# Fitting an antibody to a phage protein, mutation by mutation

A tyrosine sits on a helix of our target, a phage protein, offering both an aromatic ring and a hydroxyl group. The mostly helical site around it mixes nonpolar and charged side chains.

The target: MMKLADTVEGMNSADYKKRFIAEYQQLVIRYRGLANMLNKWDRGIELGFVPTCPRSTYNMQISAMTDYIAVLEARAVMEGIELDASAASYD

The starting antibody Fv: VH: EVQLVQSGAEVKKPGESLKISCKGSGYDFIFWYIGWVRQMPGKGLEWMGIILLNNSNTRYSPSFQGQVTISADKSITTAYLQWSSLKASDTAMYYCARWGLGILWSIDHWGQGTLVTVSS VL: DIVMTQTPLSSPVTLGQPASISCRSSQSLDPLMAPGLLYWLQQRPGQPPRLLIYETSKRASGVPDRFSGSGAGTDFTLKISRVEAEDVGVYYCMQAYFYTITFGGGTKVEIK

Computed backbone of the complex, before any changes:
Amino acid sequence: MMKLADTVEGMNSADYKKRFIAEYQQLVIRYRGLANMLNKWDRGIELGFVPTCPRSTYNMQISAMTDYIAVLEARAVMEGIELDASAASYD
Amino acid sequence: EVQLVQSGAEVKKPGESLKISCKGSGYDFIFWYIGWVRQMPGKGLEWMGIILLNNSNTRYSPSFQGQVTISADKSITTAYLQWSSLKASDTAMYYCARWGLGILWSIDHWGQGTLVTVSS
Amino acid sequence: DIVMTQTPLSSPVTLGQPASISCRSSQSLDPLMAPGLLYWLQQRPGQPPRLLIYETSKRASGVPDRFSGSGAGTDFTLKISRVEAEDVGVYYCMQAYFYTITFGGGTKVEIK
């Protein structure tokens, strides 16, 4: 499973397409992390911290992140950038 | 194995309420919407709406906005399609399917269908 | 709103002969104009739809190579090089753009 540290090289690349791919990868990694934490919260599983904002704020963040994923995928099609669907972890 | 399993066929009268279900399994639901598609007898496919189980974020086709309610219970990975007052014109086959989050997504797995018959 | 128009409505075909199904969108689906993706679905009698073709021309898993998709702009085509008995059913094109999904009206393929 890709981690945030794996995206650092791409984020610093001189190549715009590599930076774009890294941005997408980081977004997916962060989305997965947030979604998994919220699932634990909903199931009453220990989080390791006490959330300091309402659940509704996190629901808004999920919506924003899913829209951002959708926009980056659309831009990738428009701009001829190949995104690895397995890296997106749809399965 | 990815599966979408729908509740059984329903025979109803006009004015009655109904809630049908679609249970997903074998995949990571955080990356997939569940959507509903209507097929009236002898007719084509009609998109009704989608829901993301993560936060119950729901989007309806304009034709179905206010006509049905799409909801979810993420604890059992299940989406629902619900009518408060059925009409004879609601007689149709209803399919669920999964949709990916973005434009690269495909509608690649479908439920078996739920036949709803509404007659007086 | 995008309208997807399919022709013909019915395509009776002799077993072993080719079939060609057209789908036209009311707006361009070219990536530079709008990022709409084009799909083809097959619905055999009594069955749910199944994905045949995604991204205009890519075959879904398990789809025989006698099925091919092509097209650009507003005009798209599904071809079956040699129709077999199992290909009887209704074929739908579908366009998706973000959260907007539009189906064509369907084309029935049958053996004559």

Every structure and binding outcome here is computed, and none is measured. Antibody residues are marked HC (heavy chain) or LC (light chain) and numbered sequentially along each chain. Each design builds on the best design so far.

## HC W32M

HC W32, in CDR-H1, rests against target Y90 and hydrogen-bonds to its backbone. How does methionine change binding?

Result: It erodes predicted binding. Methionine still touches Y90, but its side chain cannot donate the hydrogen bond, a likely reason for the drop.

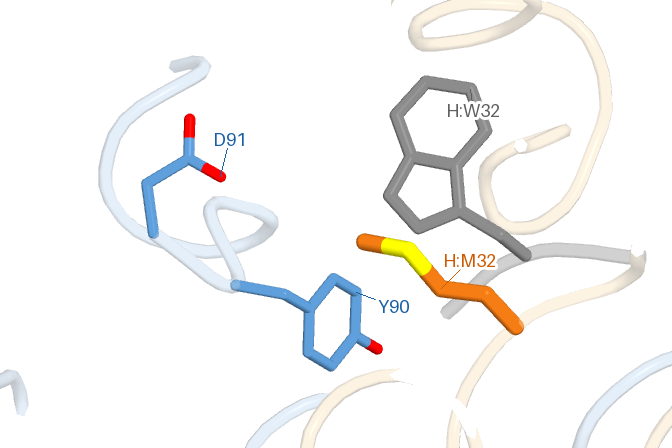
HC W32M near target Y90 and D91, with the old side chain gray, the new one orange and target residues blue. Only one of the repeated predictions is pictured each time, with dashes for its possible hydrogen bonds; some don't hold up in repeat predictions, and the text doesn't count them.

## HC L101R

HC L101, in CDR-H3, nestles among target Y31, T66, I69 and Y90. Does arginine make a stronger binder or a weaker one?

Result: A far weaker one, by prediction. No reliable pose emerges, but a long, charged side chain plausibly fits this largely nonpolar pocket poorly.

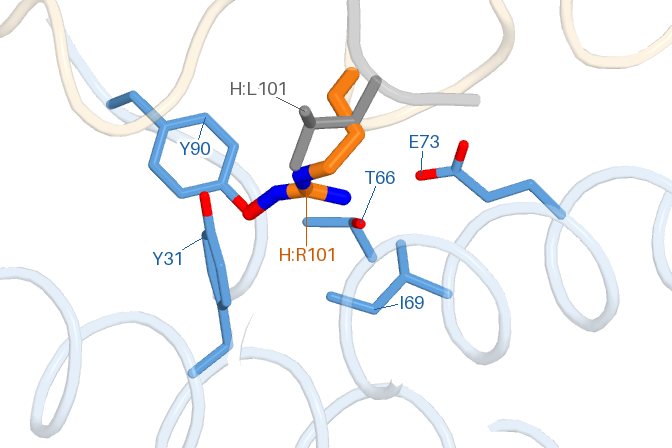
HC L101R with target Y31, T66, I69, E73 and Y90.

## HC I103H

HC I103 touches target A74, and its backbone hydrogen-bonds to E73. Where does the histidine variant land?

Result: Below the starting design in predicted binding. Histidine lies against target Y90 instead, and giving up the helix contacts probably hurts.

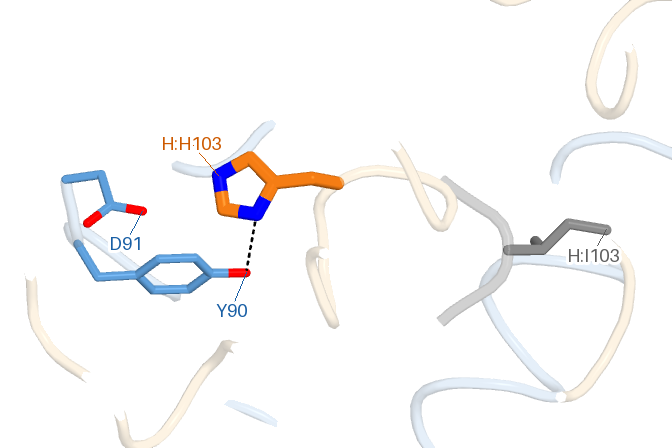
HC I103H near target Y90 and D91, with the old binder overlaid on the new pose.

## HC Y27H and HC N55Q

HC Y27 has no stable target contact. HC N55, in CDR-H2, touches target I62 and hydrogen-bonds to S63 and the N59 backbone. How do these mutations change engagement?

Result: They greatly weaken modelled engagement. The pose is uncertain. Lengthening HC N55 may disrupt its bonds, but neither mutation is tested alone.

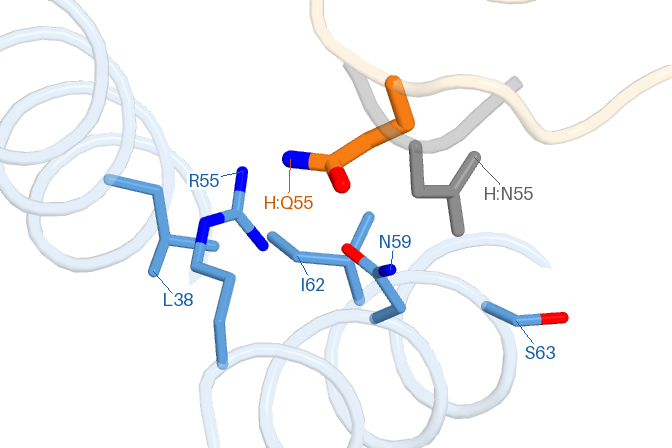
HC N55Q with target N59, I62 and S63.

## HC N54L

HC N54 hydrogen-bonds to target Y31 and, through its backbone, to R55. What does leucine do to binding?

Result: It boosts predicted binding, and HC N54L is carried forward. Leucine gives up the Y31 bond, keeps the backbone bond and settles against target A35, L38 and I62. Covering that nonpolar patch likely outweighs the loss. Nearby, HC N57 gains a hydrogen bond to target S63.

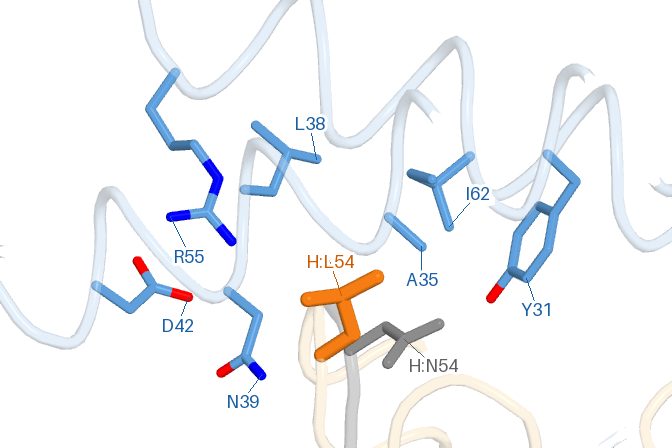
HC N54L with target Y31, A35, L38, R55 and I62.

## HC L54D

HC L54 now covers target A35, L38 and I62. Is the aspartate variant stronger or weaker?

Result: Weaker, in the prediction. Aspartate hydrogen-bonds to target N39 but abandons the patch, and HC N55 loses hold of target N59. A charge seems a poor substitute for nonpolar packing here.

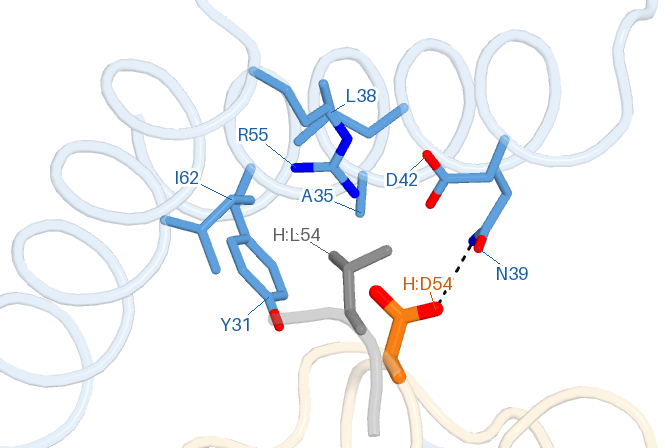
HC L54D with target A35, L38, N39 and I62.

## LC L37E

LC L37, in CDR-L1, leans on target V77. Where does glutamate land relative to the best design so far?

Result: Below it in computed binding. Glutamate finds no lasting contact, probably because valine offers nothing to a carboxylate.

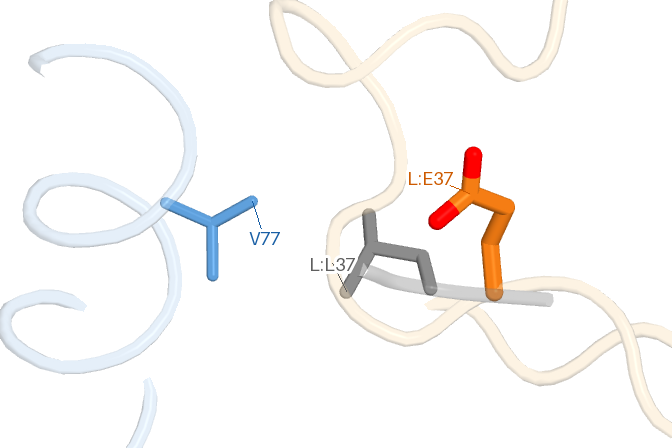
LC L37E beside target V77.

## HC W32I and HC L54W

HC W32 now touches target Y90 and hydrogen-bonds to D91, while HC L54 covers the nonpolar patch. How does this pair alter engagement?

Result: It sharply weakens predicted engagement. Isoleucine only grazes Y90. The new tryptophan keeps the patch and hydrogen-bonds to target Y31, but HC N55 loses target N59 and I62. Crowding in CDR-H2, the lost D91 bond or both could be responsible.

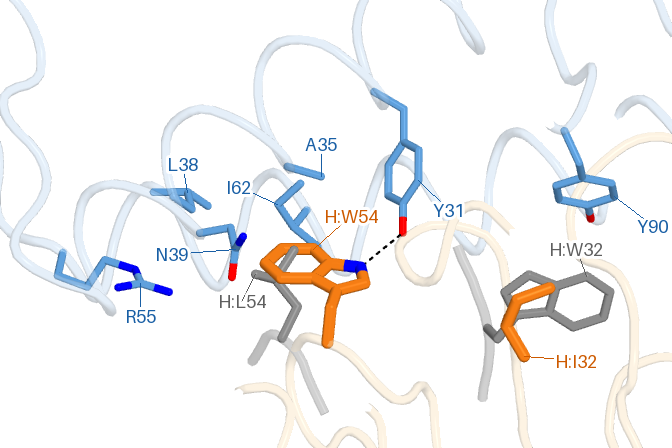
HC L54W and HC W32I with target Y31, A35, L38, I62 and Y90.

## HC W32Y

HC W32 lies against target Y90 and D91, bonding to the latter. How does tyrosine affect binding?

Result: It leaves predicted binding about as is, so tryptophan stays. Tyrosine also hydrogen-bonds to D91, suggesting that either aromatic donor can serve.

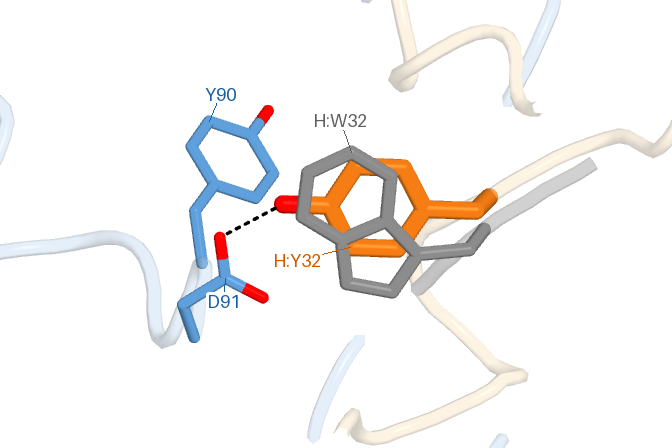
HC W32Y beside target Y90 and D91.

## LC L32F and LC K58N

LC L32, in CDR-L1, brushes target M78, and LC K58, in CDR-L2, just reaches target E82. Is the double mutant stronger or weaker?

Result: Neither; it is predicted to bind about equally and is not kept. Phenylalanine still only skims M78, and asparagine has no regular partner. Both positions look peripheral.

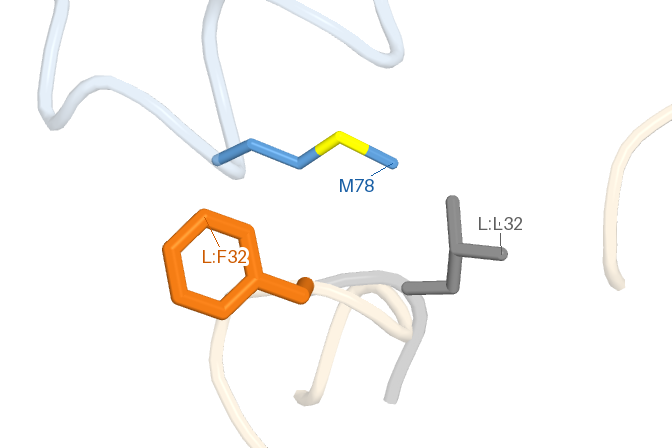
LC L32F beside target M78.

## HC F31L and HC L104G

HC F31 presses against target Y31, R32 and Y90. HC L104 touches target E73 and bonds to it through its backbone. Where does this design land?

Result: Far below the best design so far in modelled binding. HC L31 retains only Y90, and HC G104 makes no stable contact. Lost aromatic packing and a looser CDR-H3 are both plausible causes.

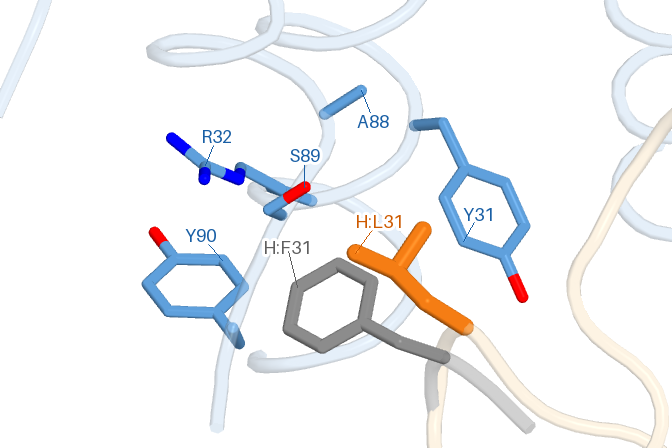
HC F31L with target Y31, R32 and Y90.

## HC I30H

HC I30 sits against target A35, N36 and N39, its backbone bonded to Y31. How does histidine change engagement?

Result: It weakens computed engagement. Histidine gains a hydrogen bond to N36, but the backbone bond disappears and HC L101 also loses target Y31. The ring may be nudging neighboring loops out of place.

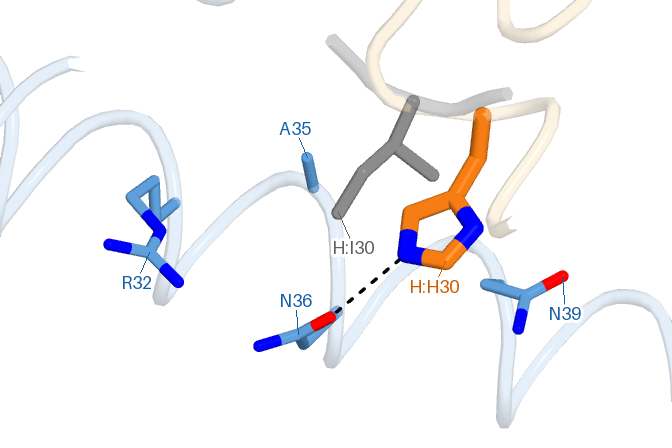
HC I30H with target R32, A35, N36 and N39.

## HC I30A and HC G100S

HC I30 meets the target helix at Y31, A35, N36 and N39, whereas HC G100, in CDR-H3, has no lasting contact. What do alanine and serine do to binding?

Result: They boost predicted binding, and both are carried forward alongside HC N54L. Alanine keeps only the backbone bond to Y31, serine finds no stable partner, and HC K74 loses its salt bridge to target D42. The contacts do not explain the gain, and neither mutation can take sole credit.

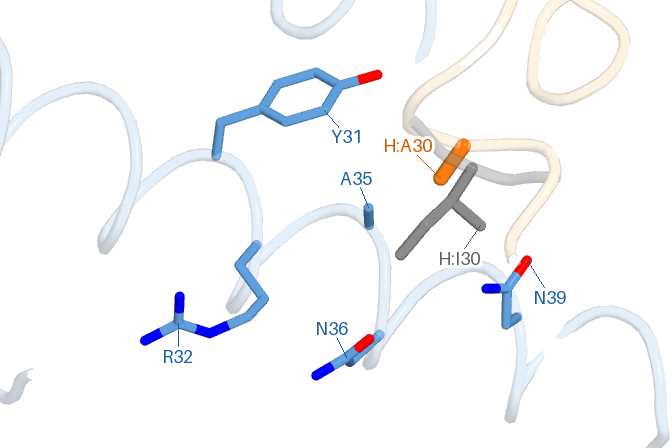
HC I30A with target Y31, A35, N36 and N39.

## HC L104H and LC Y99I

HC L104 now lacks a consistent contact, while LC Y99, in CDR-L3, hydrogen-bonds to target D67. Does this pair make a stronger binder or a weaker one?

Result: A much weaker one, as modelled. Neither new residue holds the target. Isoleucine lacks the hydroxyl that serves D67, a possible cause, though the histidine may contribute.

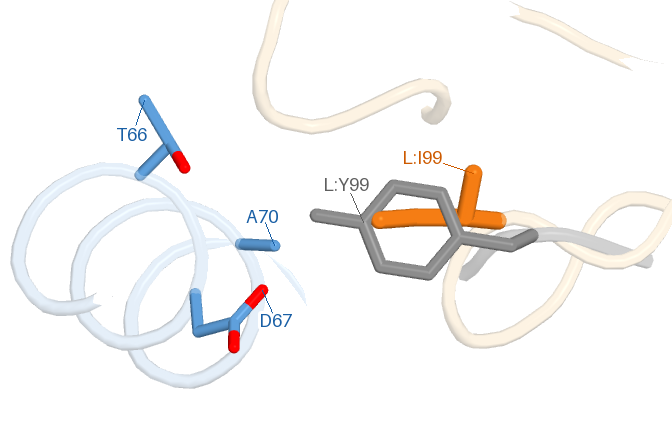
LC Y99I with target T66, D67 and A70.

## HC I103G

HC I103 now lies across target A70, E73 and A74, with its backbone bonded to E73. Where does glycine land?

Result: Below the best design so far in predicted binding. Glycine merely brushes E73. As with histidine, losing the fit against this helix is the likely cost.

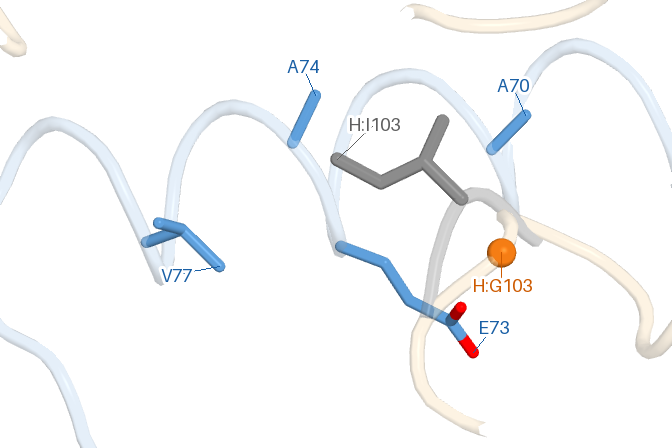
HC I103G with target A70, E73, A74 and V77.

## HC L52V and LC Y99T

HC L52, in CDR-H2, lightly touches target Y31, I62 and T66, and LC Y99 bonds to target D67. How do shorter side chains change engagement?

Result: They greatly weaken predicted engagement. Threonine may be too short to reach D67, but with paired mutations and no trustworthy pose, the cause stays open.

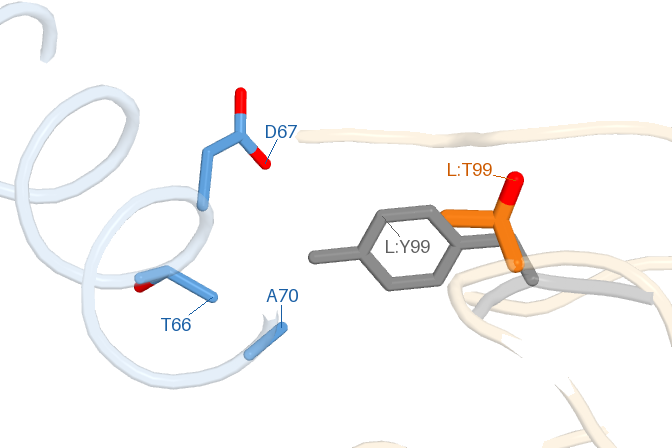
LC Y99T with target T66, D67 and A70.

## HC G102Y

HC G102, in CDR-H3, skims target I69, A70 and E73. How does tyrosine change binding?

Result: It erodes computed binding. The ring reaches target V28, I69, A88 and Y90, yet HC I103 loses target A74 and LC P35 loses target M78. Making room for it probably shifts the antibody.

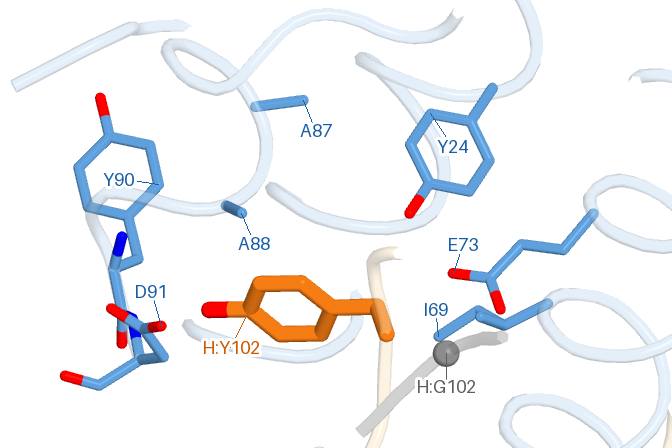
HC G102Y near target I69, A88 and Y90, with the old binder overlaid on the new pose.

## LC Y97L

LC Y97, in CDR-L3, rests on target M78. Is the leucine variant stronger or weaker?

Result: Neither; predicted binding is about equivalent, and tyrosine stays. Leucine loses M78, while HC K74 regains its salt bridge to target D42. The lost contact may be dispensable, or the changes may offset each other.

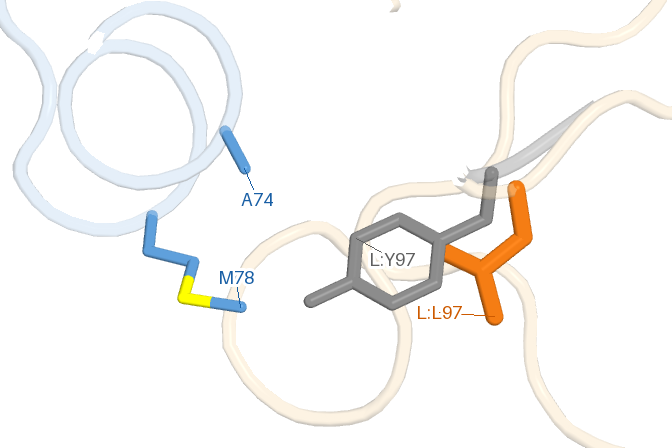
LC Y97L beside target A74 and M78.

## What this target wants

The best design overall carries HC I30A, HC N54L and HC G100S. It is predicted to bind far better than the start, with a confidently modelled interface.

Its sequence: VH: EVQLVQSGAEVKKPGESLKISCKGSGYDFAFWYIGWVRQMPGKGLEWMGIILLLNSNTRYSPSFQGQVTISADKSITTAYLQWSSLKASDTAMYYCARWSLGILWSIDHWGQGTLVTVSS VL: DIVMTQTPLSSPVTLGQPASISCRSSQSLDPLMAPGLLYWLQQRPGQPPRLLIYETSKRASGVPDRFSGSGAGTDFTLKISRVEAEDVGVYYCMQAYFYTITFGGGTKVEIK

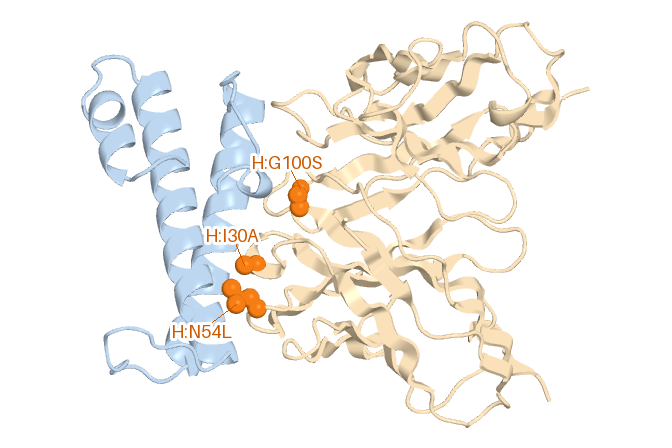
The final complex, with the target pale blue, the binder pale orange and the side chains from HC I30A, HC N54L and HC G100S as orange spheres.

The predictions favor nonpolar side chains fitted to the target's helices: HC L54 on A35, L38 and I62, HC L101 on Y31 and T66, and HC I103 along A70, E73 and A74. They also favor an aromatic hydrogen-bond donor at HC 32, and alanine at HC 30 together with serine at HC 100. The ring of HC F31 and the hydrogen bonds of HC N55 and LC Y99 look worth keeping, though that evidence comes from paired mutations.

They disfavor charges in place of the leucines at HC 54, HC 101 and LC 37, histidine at HC 30, histidine or glycine at HC 103, and a bulky ring at HC 102, where new contacts appear to come at the expense of existing ones.